Biochemist: A methionine on a target helix lies against several side chains of this minibinder. What are we looking at?

Structural biologist: Part of the modelled site on RuvC, the Holliday junction resolvase from Herpetosiphon. All structures and outcomes here are computed, and none reflects a measured affinity.

Biochemist: The target sequence is: MILALDISAANLGMVVFERATARVVEHAHLDLDARRCTPKQRIILAVQSCQQWLRDYPKLVECVINAPLPKTQPADLIACQRIVGALIGLIYGTGLPVTEISLATAKRQLIGHQYTDRASLMLAAAMYFDADYSEYEASALALIVGYNQELFKRNKQQVADMRHFALLKA

The starting binder is: MRFRITLRRGPDGRREAIVELLDDDSERARAVARNLKEIFDGKTPEEVLEFLAGFLFPYSEVLIVRESEGDEATTLDVEIRPFSLN

Predicted structure:
């Protein structure tokens, strides 16, 4: 099982993915917005939720998270990195490796298109993982796709079939 | 999953998309229809066809079953078939 986390100052997207069945086992989104949470409460909620899932899923063997992104406001970057640091520390304490990948690249890999708007992201997640995911859950699923590219590799026959589709409309 | 996509100008003169489910009422089908509408709102029929034809979903097959073009609206009947992960 793989734990995927899309971590920001205001939102945490969480997914447990079972590679053997290619199935989403659990998904959640935590609203960490400043209107709902103090800075300390963001960290506590994120850690408590992640700790609960680490207990609930003892078959987890690895974790993937979004790589740090530049922000225009240093306070937001600091708030995000404090949450990241707390979660990485917790996860390493259980003995799981953590891999950081580019969320922007992972979103393009899930969508198969250069534009990564929220509707395209949520569409791709629904199509592939057969449920209605929030934007932040879909972002965590993009990390699963980017981390496991061999499992999600588009084959040449599927591309040929799509080109045949274009010919039918002519 | 089958959809009817109607592309027309709304009362305010802006391009709009109407996405109707034809045969599937699953959670996935409703999520797909909602997001297709958001993507296709404001788009020309050519842009919509390019999205549908030009490799839109790395994990699905998209078939245009029927296309009807009128002076006021373009209607596309579309089937989307998800590919297996394995």

How do they meet?

Structural biologist: That methionine is the target's Met127. The binder's first helix runs along the target from Ala119 to Asp132, while its second reaches Tyr128 and Phe165. Every mutation is in the binder, and every residue numbered above 100 belongs to the target.

Biochemist: Loop residue Ser60 only grazes Met127. What does Ser60 to Ala do?

Structural biologist: The predicted effect is positive, so this mutant becomes the incumbent, the design that subsequent mutants start from and are compared with. Ala60 rests against Met127, probably because a methyl group suits that nonpolar side chain better than a hydroxyl does. Elsewhere, Gly54 and Pro58 gain backbone hydrogen bonds to Arg163 and Tyr128, respectively.

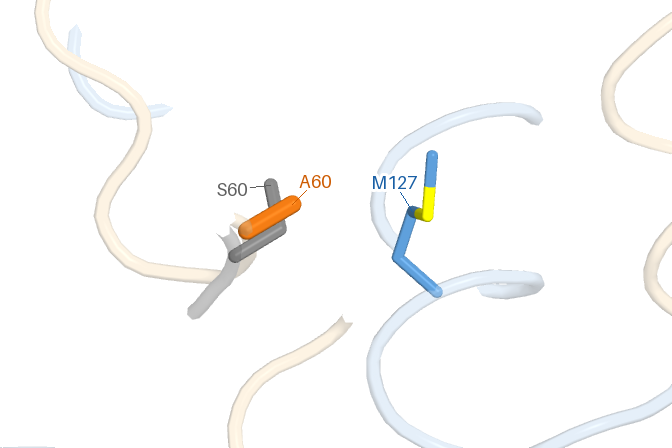
Ser60 to Ala beside Met127, with the old side chain gray, the new one orange and the target blue. Here and below, any dashes link polar atoms that lie close in one sampled model; the text follows the consensus of the predictions, so the two can differ.

Biochemist: Glu27, in the first helix, touches Ala131 and Asp132 and hydrogen-bonds to the latter's backbone. What about Glu27 to Lys?

Structural biologist: It has a negative predicted effect. Lys27 finds no lasting contact, and the Gly54 hydrogen bond disappears. One possibility is that another positive charge sits poorly near the binder's Arg28 and Arg34, despite the acidic target surface.

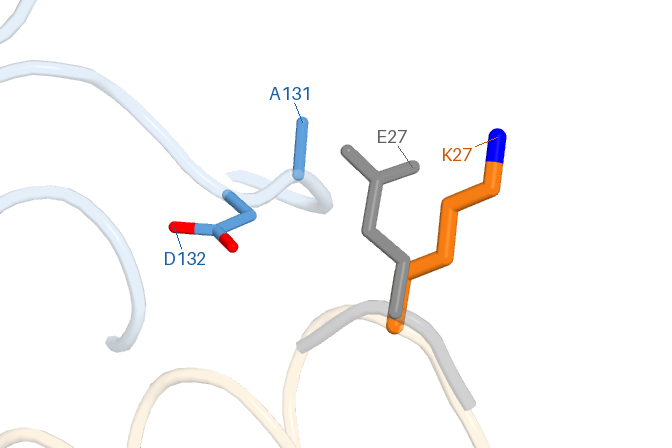
Glu27 to Lys, with the target's Ala131 and Asp132.

Biochemist: On that helix, Arg28 lies against Ala126 and forms a salt bridge with Asp130, while Arg34 pairs with Asp132. Suppose we combine Arg28 to Lys and Arg34 to Val?

Structural biologist: The predicted effect is strongly negative, and the binder cannot be placed reliably. Valine cannot form a salt bridge, which may matter, but this mutant alone cannot separate the mutations.

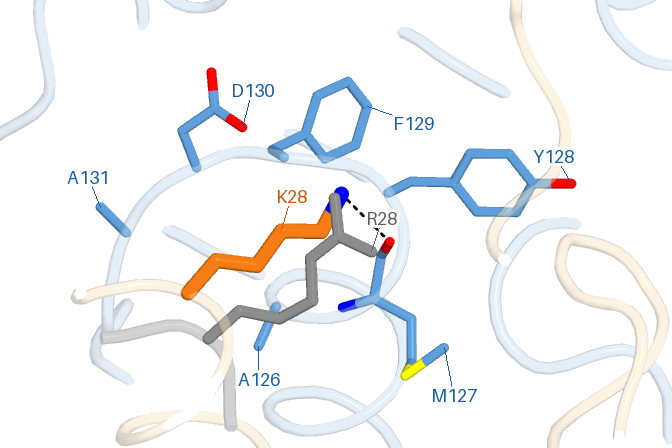
Arg28 to Lys, with the target stretch from Ala126 to Ala131.

Biochemist: Leu36, further along, contacts Leu123. How does Leu36 to Glu fare?

Structural biologist: Its predicted effect is sharply negative, with no trustworthy arrangement of the complex. Burying a carboxylate against leucine is probably costly, and might also disturb the binder's fold.

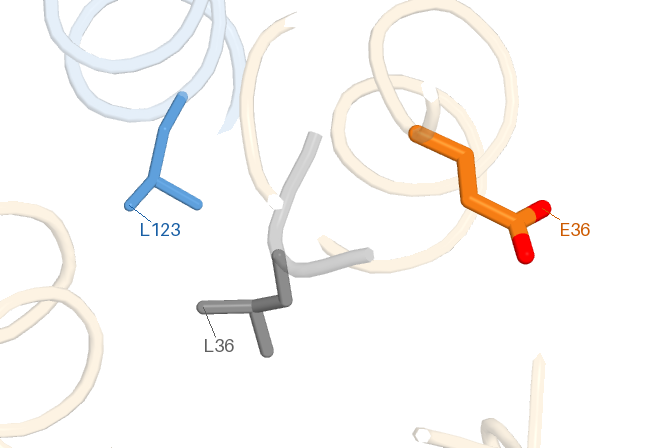
Leu36 to Glu near the target's Leu123, with the mutant laid onto the earlier design's pose.

Biochemist: And Ala31 to Gln, where the first helix sits against Asp132?

Structural biologist: A large negative effect is predicted. The binder's position becomes uncertain, so I can only infer that glutamine needs more room than this spot offers.

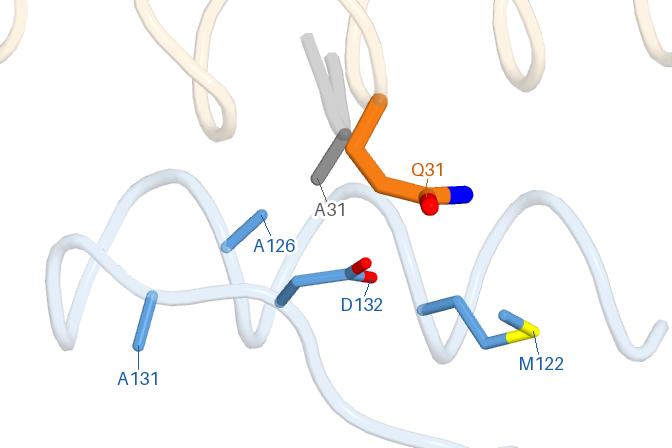
Ala31 to Gln among the target's Met122, Ala126, Ala131 and Asp132.

Biochemist: What about Arg28 to Lys alone, at the contact with Ala126 and Asp130?

Structural biologist: The predicted effect is negative. Lysine keeps those contacts, salt bridge included, and adds a hydrogen bond to the Met127 backbone, so local contacts don't explain it. Further away, Asn35 loses Ala119 and Leu85 loses Phe129. The earlier pair fares worse, suggesting that Arg34 to Val adds harm, at least alongside Lys28.

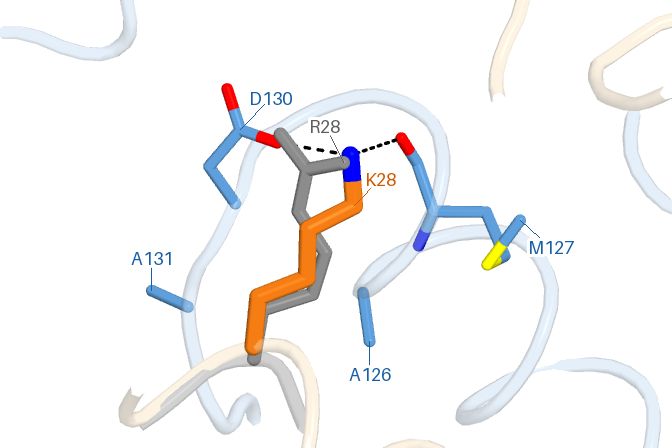
Arg28 to Lys, with the target's Ala126, Met127, Asp130 and Ala131.

Biochemist: Leu85, in the binder's terminal loop, nestles against Tyr128, Phe129 and Phe152. What happens with Leu85 to Ala?

Structural biologist: The prediction is for a negative effect. Alanine leaves that aromatic cluster and merely brushes Arg154. It is probably too short to cover the surface that leucine buries.

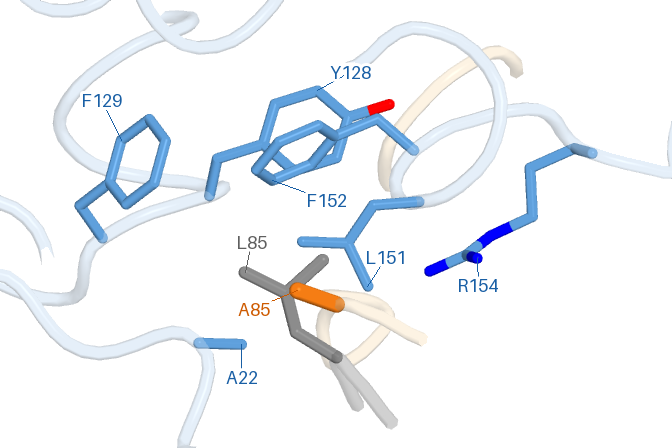
Leu85 to Ala, with target residues including Tyr128, Phe129, Phe152 and Arg154.

Biochemist: Glu67, in the third strand, has no consistent target contact. What does Glu67 to Leu do?

Structural biologist: Here the predicted effect is positive, and the mutant becomes the incumbent. Leu67 lies against Lys169, and its backbone hydrogen-bonds to those of Leu168 and Ala170. Leucine favors strands more than glutamate does, which may encourage this pairing. The pose also shifts: Phe51 reaches Tyr115 and Phe55 meets Ser120 and Leu123, while some contacts go, including Gly54's bond to Arg163.

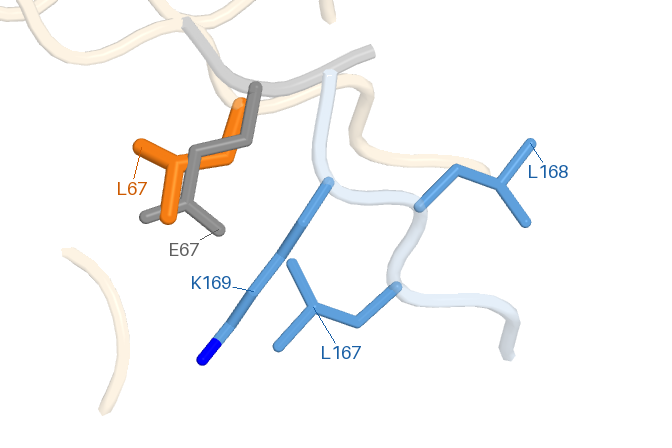
Glu67 to Leu beside the target's Leu167, Leu168 and Lys169, with the old binder laid onto the new pose.

Biochemist: In the second helix, Pro58 skims Arg163. Tyr59 touches Ala124, Met127 and Tyr128 and hydrogen-bonds to the Leu110 backbone. How about Pro58 to Gln with Tyr59 to Phe?

Structural biologist: Together they have a positive predicted effect, and both join the incumbent. Gln58 only brushes Lys156 and Arg163, Phe59 keeps the packing without the hydrogen bond, and Pro82 gains contact with Met127. The pocket may prefer a less polar ring, or removing proline may relax the helix. Neither mutation can be credited alone.

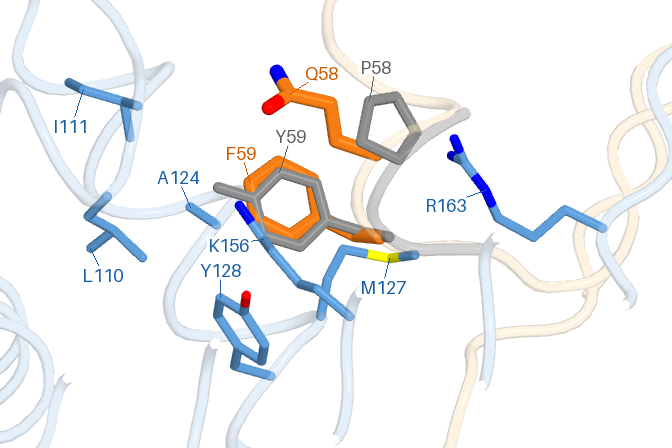
Pro58 to Gln and Tyr59 to Phe, with target residues including Leu110, Ala124, Met127, Tyr128 and Arg163.

Biochemist: Glu27 still touches Ala131 and bonds to the Asp132 backbone. What about Glu27 to Pro?

Structural biologist: The predicted effect is roughly neutral, so the incumbent stays. Proline makes only glancing contact with those residues. The glutamate's hydrogen bond therefore seems dispensable, although proline might compensate by suiting the start of a helix.

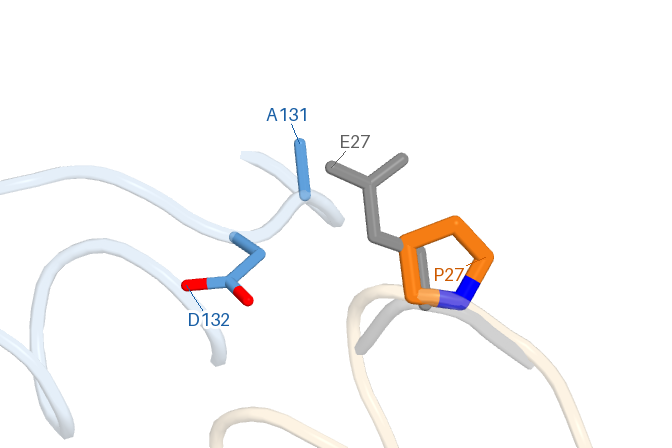
Glu27 to Pro, with the target's Ala131 and Asp132.

Biochemist: Phe57, in the second helix, lies along Arg163, His164 and Phe165, with a backbone hydrogen bond to Arg163. And Phe57 to Thr?

Structural biologist: That mutation's predicted effect is negative. Threonine retains only packing against Arg163, while Met1 and Val32 lose Met127 and Phe55 loses Leu123. The broad ring probably helps seat the binder in a way that a small, branched side chain cannot.

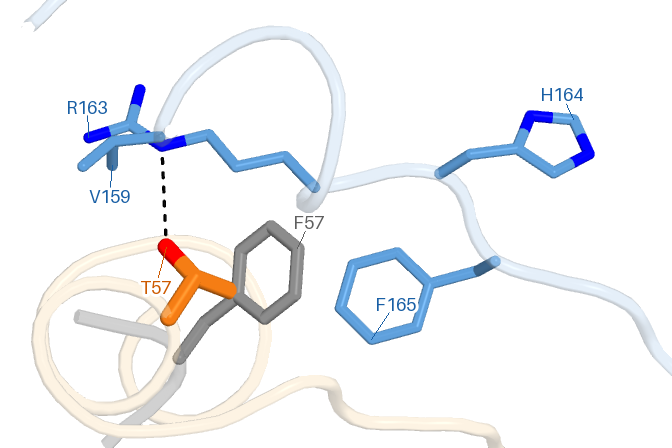
Phe57 to Thr, with the target's Val159, Arg163, His164 and Phe165.

Biochemist: Suppose Glu27 to Pro, at the Ala131 and Asp132 contact, comes with Ala60 to Phe, where alanine now just grazes Arg163?

Structural biologist: The predicted effect is strongly negative. Pro27 skims Asp132 and Phe60 reaches Met127, but Phe55 loses Ser120, Leu56 loses Leu123 and Phe57 loses His164. Since the proline alone is neutral, Phe60 is the likely cause, perhaps crowding the second helix despite some new contacts.

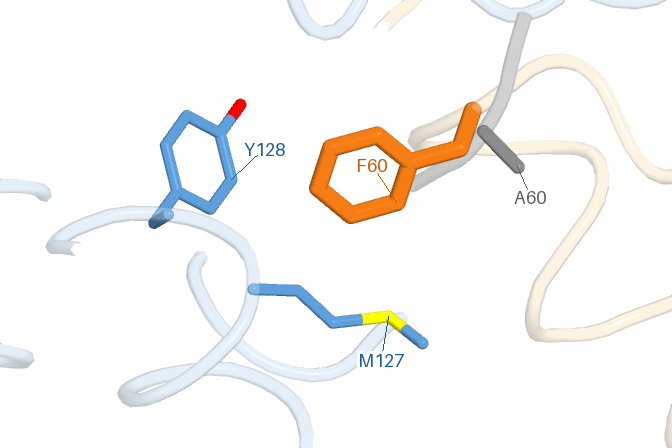
Ala60 to Phe beside the target's Met127 and Tyr128.

Biochemist: Phe59 sits against Ala124, Met127 and Tyr128. How does Phe59 to Leu compare?

Structural biologist: A large negative effect is predicted. Leucine touches the same residues, yet Met1 and Leu56 lose Met127, and Phe57 loses His164. A flat aromatic ring may fill this pocket and support its neighbors better.

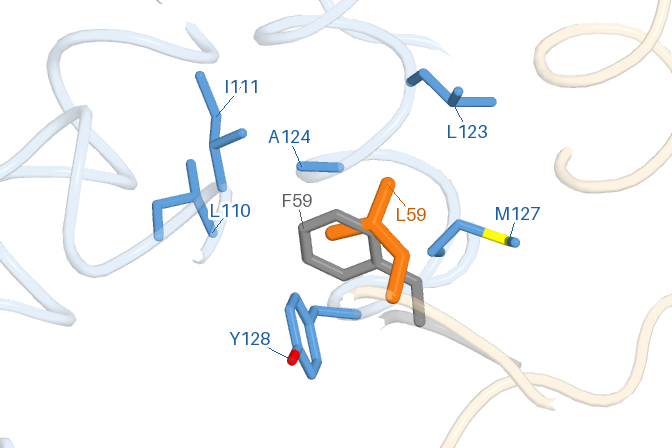
Phe59 to Leu, with target residues including Ala124, Met127 and Tyr128.

Biochemist: With Glu27 against Ala131 and Asp132, and Gln58 brushing Lys156 and Arg163, what comes of Glu27 to Asp plus Gln58 to Phe?

Structural biologist: The predicted effect is steeply negative, and no dependable pose emerges. The shorter acid, the bulky ring or both could be responsible, and there are no reliable contacts to settle it.

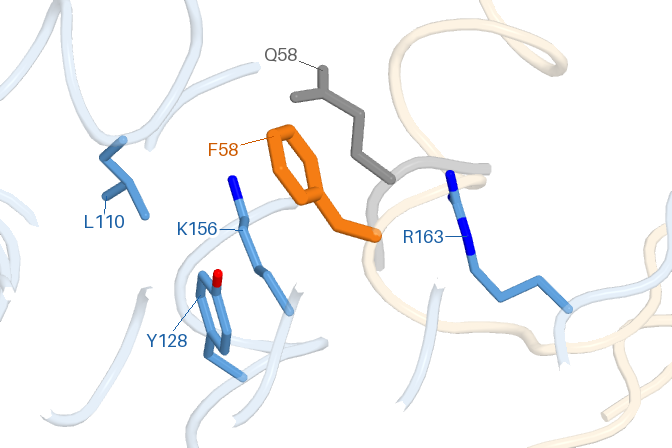
Gln58 to Phe near the target's Leu110, Tyr128, Lys156 and Arg163, with the mutant laid onto the earlier design's pose.

Biochemist: What about Glu27 to Pro, at that same contact, with Phe40 to Leu, at a first-helix position that has no regular target partner?

Structural biologist: The predicted effect is about neutral, and the incumbent stands. Pro27 lightly touches Ala131 and Asp132, and Leu40 stays off the target. Ile39, Leu49 and Ile80 gain contacts while Met1 loses Met127, with no clear net benefit. Position 40 seems to tolerate this smaller hydrophobic residue.

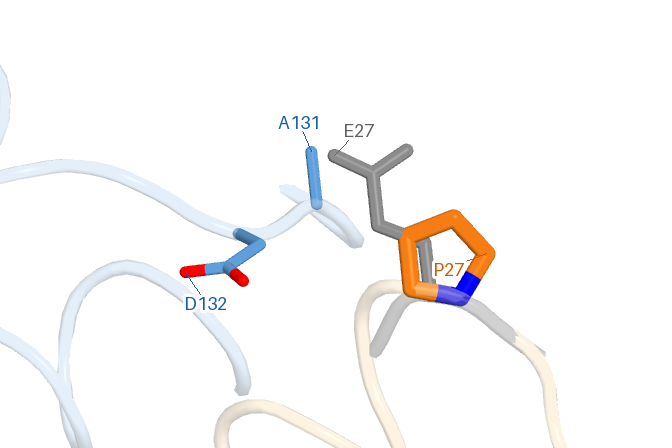
Glu27 to Pro beside the target's Ala131 and Asp132.

Biochemist: Which design comes out best overall?

Structural biologist: The one carrying Ser60 to Ala, Glu67 to Leu, Pro58 to Gln and Tyr59 to Phe. It is predicted to be far better than the start, with a confidently modelled interface. Its sequence is: MRFRITLRRGPDGRREAIVELLDDDSERARAVARNLKEIFDGKTPEEVLEFLAGFLFQFAEVLIVRLSEGDEATTLDVEIRPFSLN

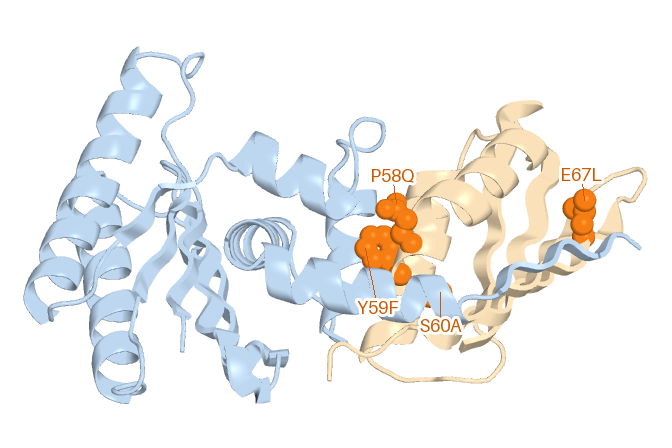
The whole final complex, with the target pale blue, the binder pale orange and side chains that differ from the start as orange spheres.

Biochemist: So what does this target want from a binder?

Structural biologist: The predictions favor nonpolar cover around the target's Leu123, Met127 and Tyr128. On the binder, that means an aromatic ring at 59, supported by Val32, Phe55 and Leu56, and leucine's reach at 85. Along the target's tail, they favor phenylalanine at 57 and a strand pairing with His164 through Ala170, with leucine at 67. Facing the acidic Asp130 and Asp132, they prefer arginine at 28 and probably at 34.

Binder positions 31 and 60 appear best kept as small as alanine, while 27 accepts glutamate or proline. The predictions argue against lysine at 27, an acid at 36, and smaller side chains at 57, 59 or 85, even when, as at 59, the replacement touches the same target residues.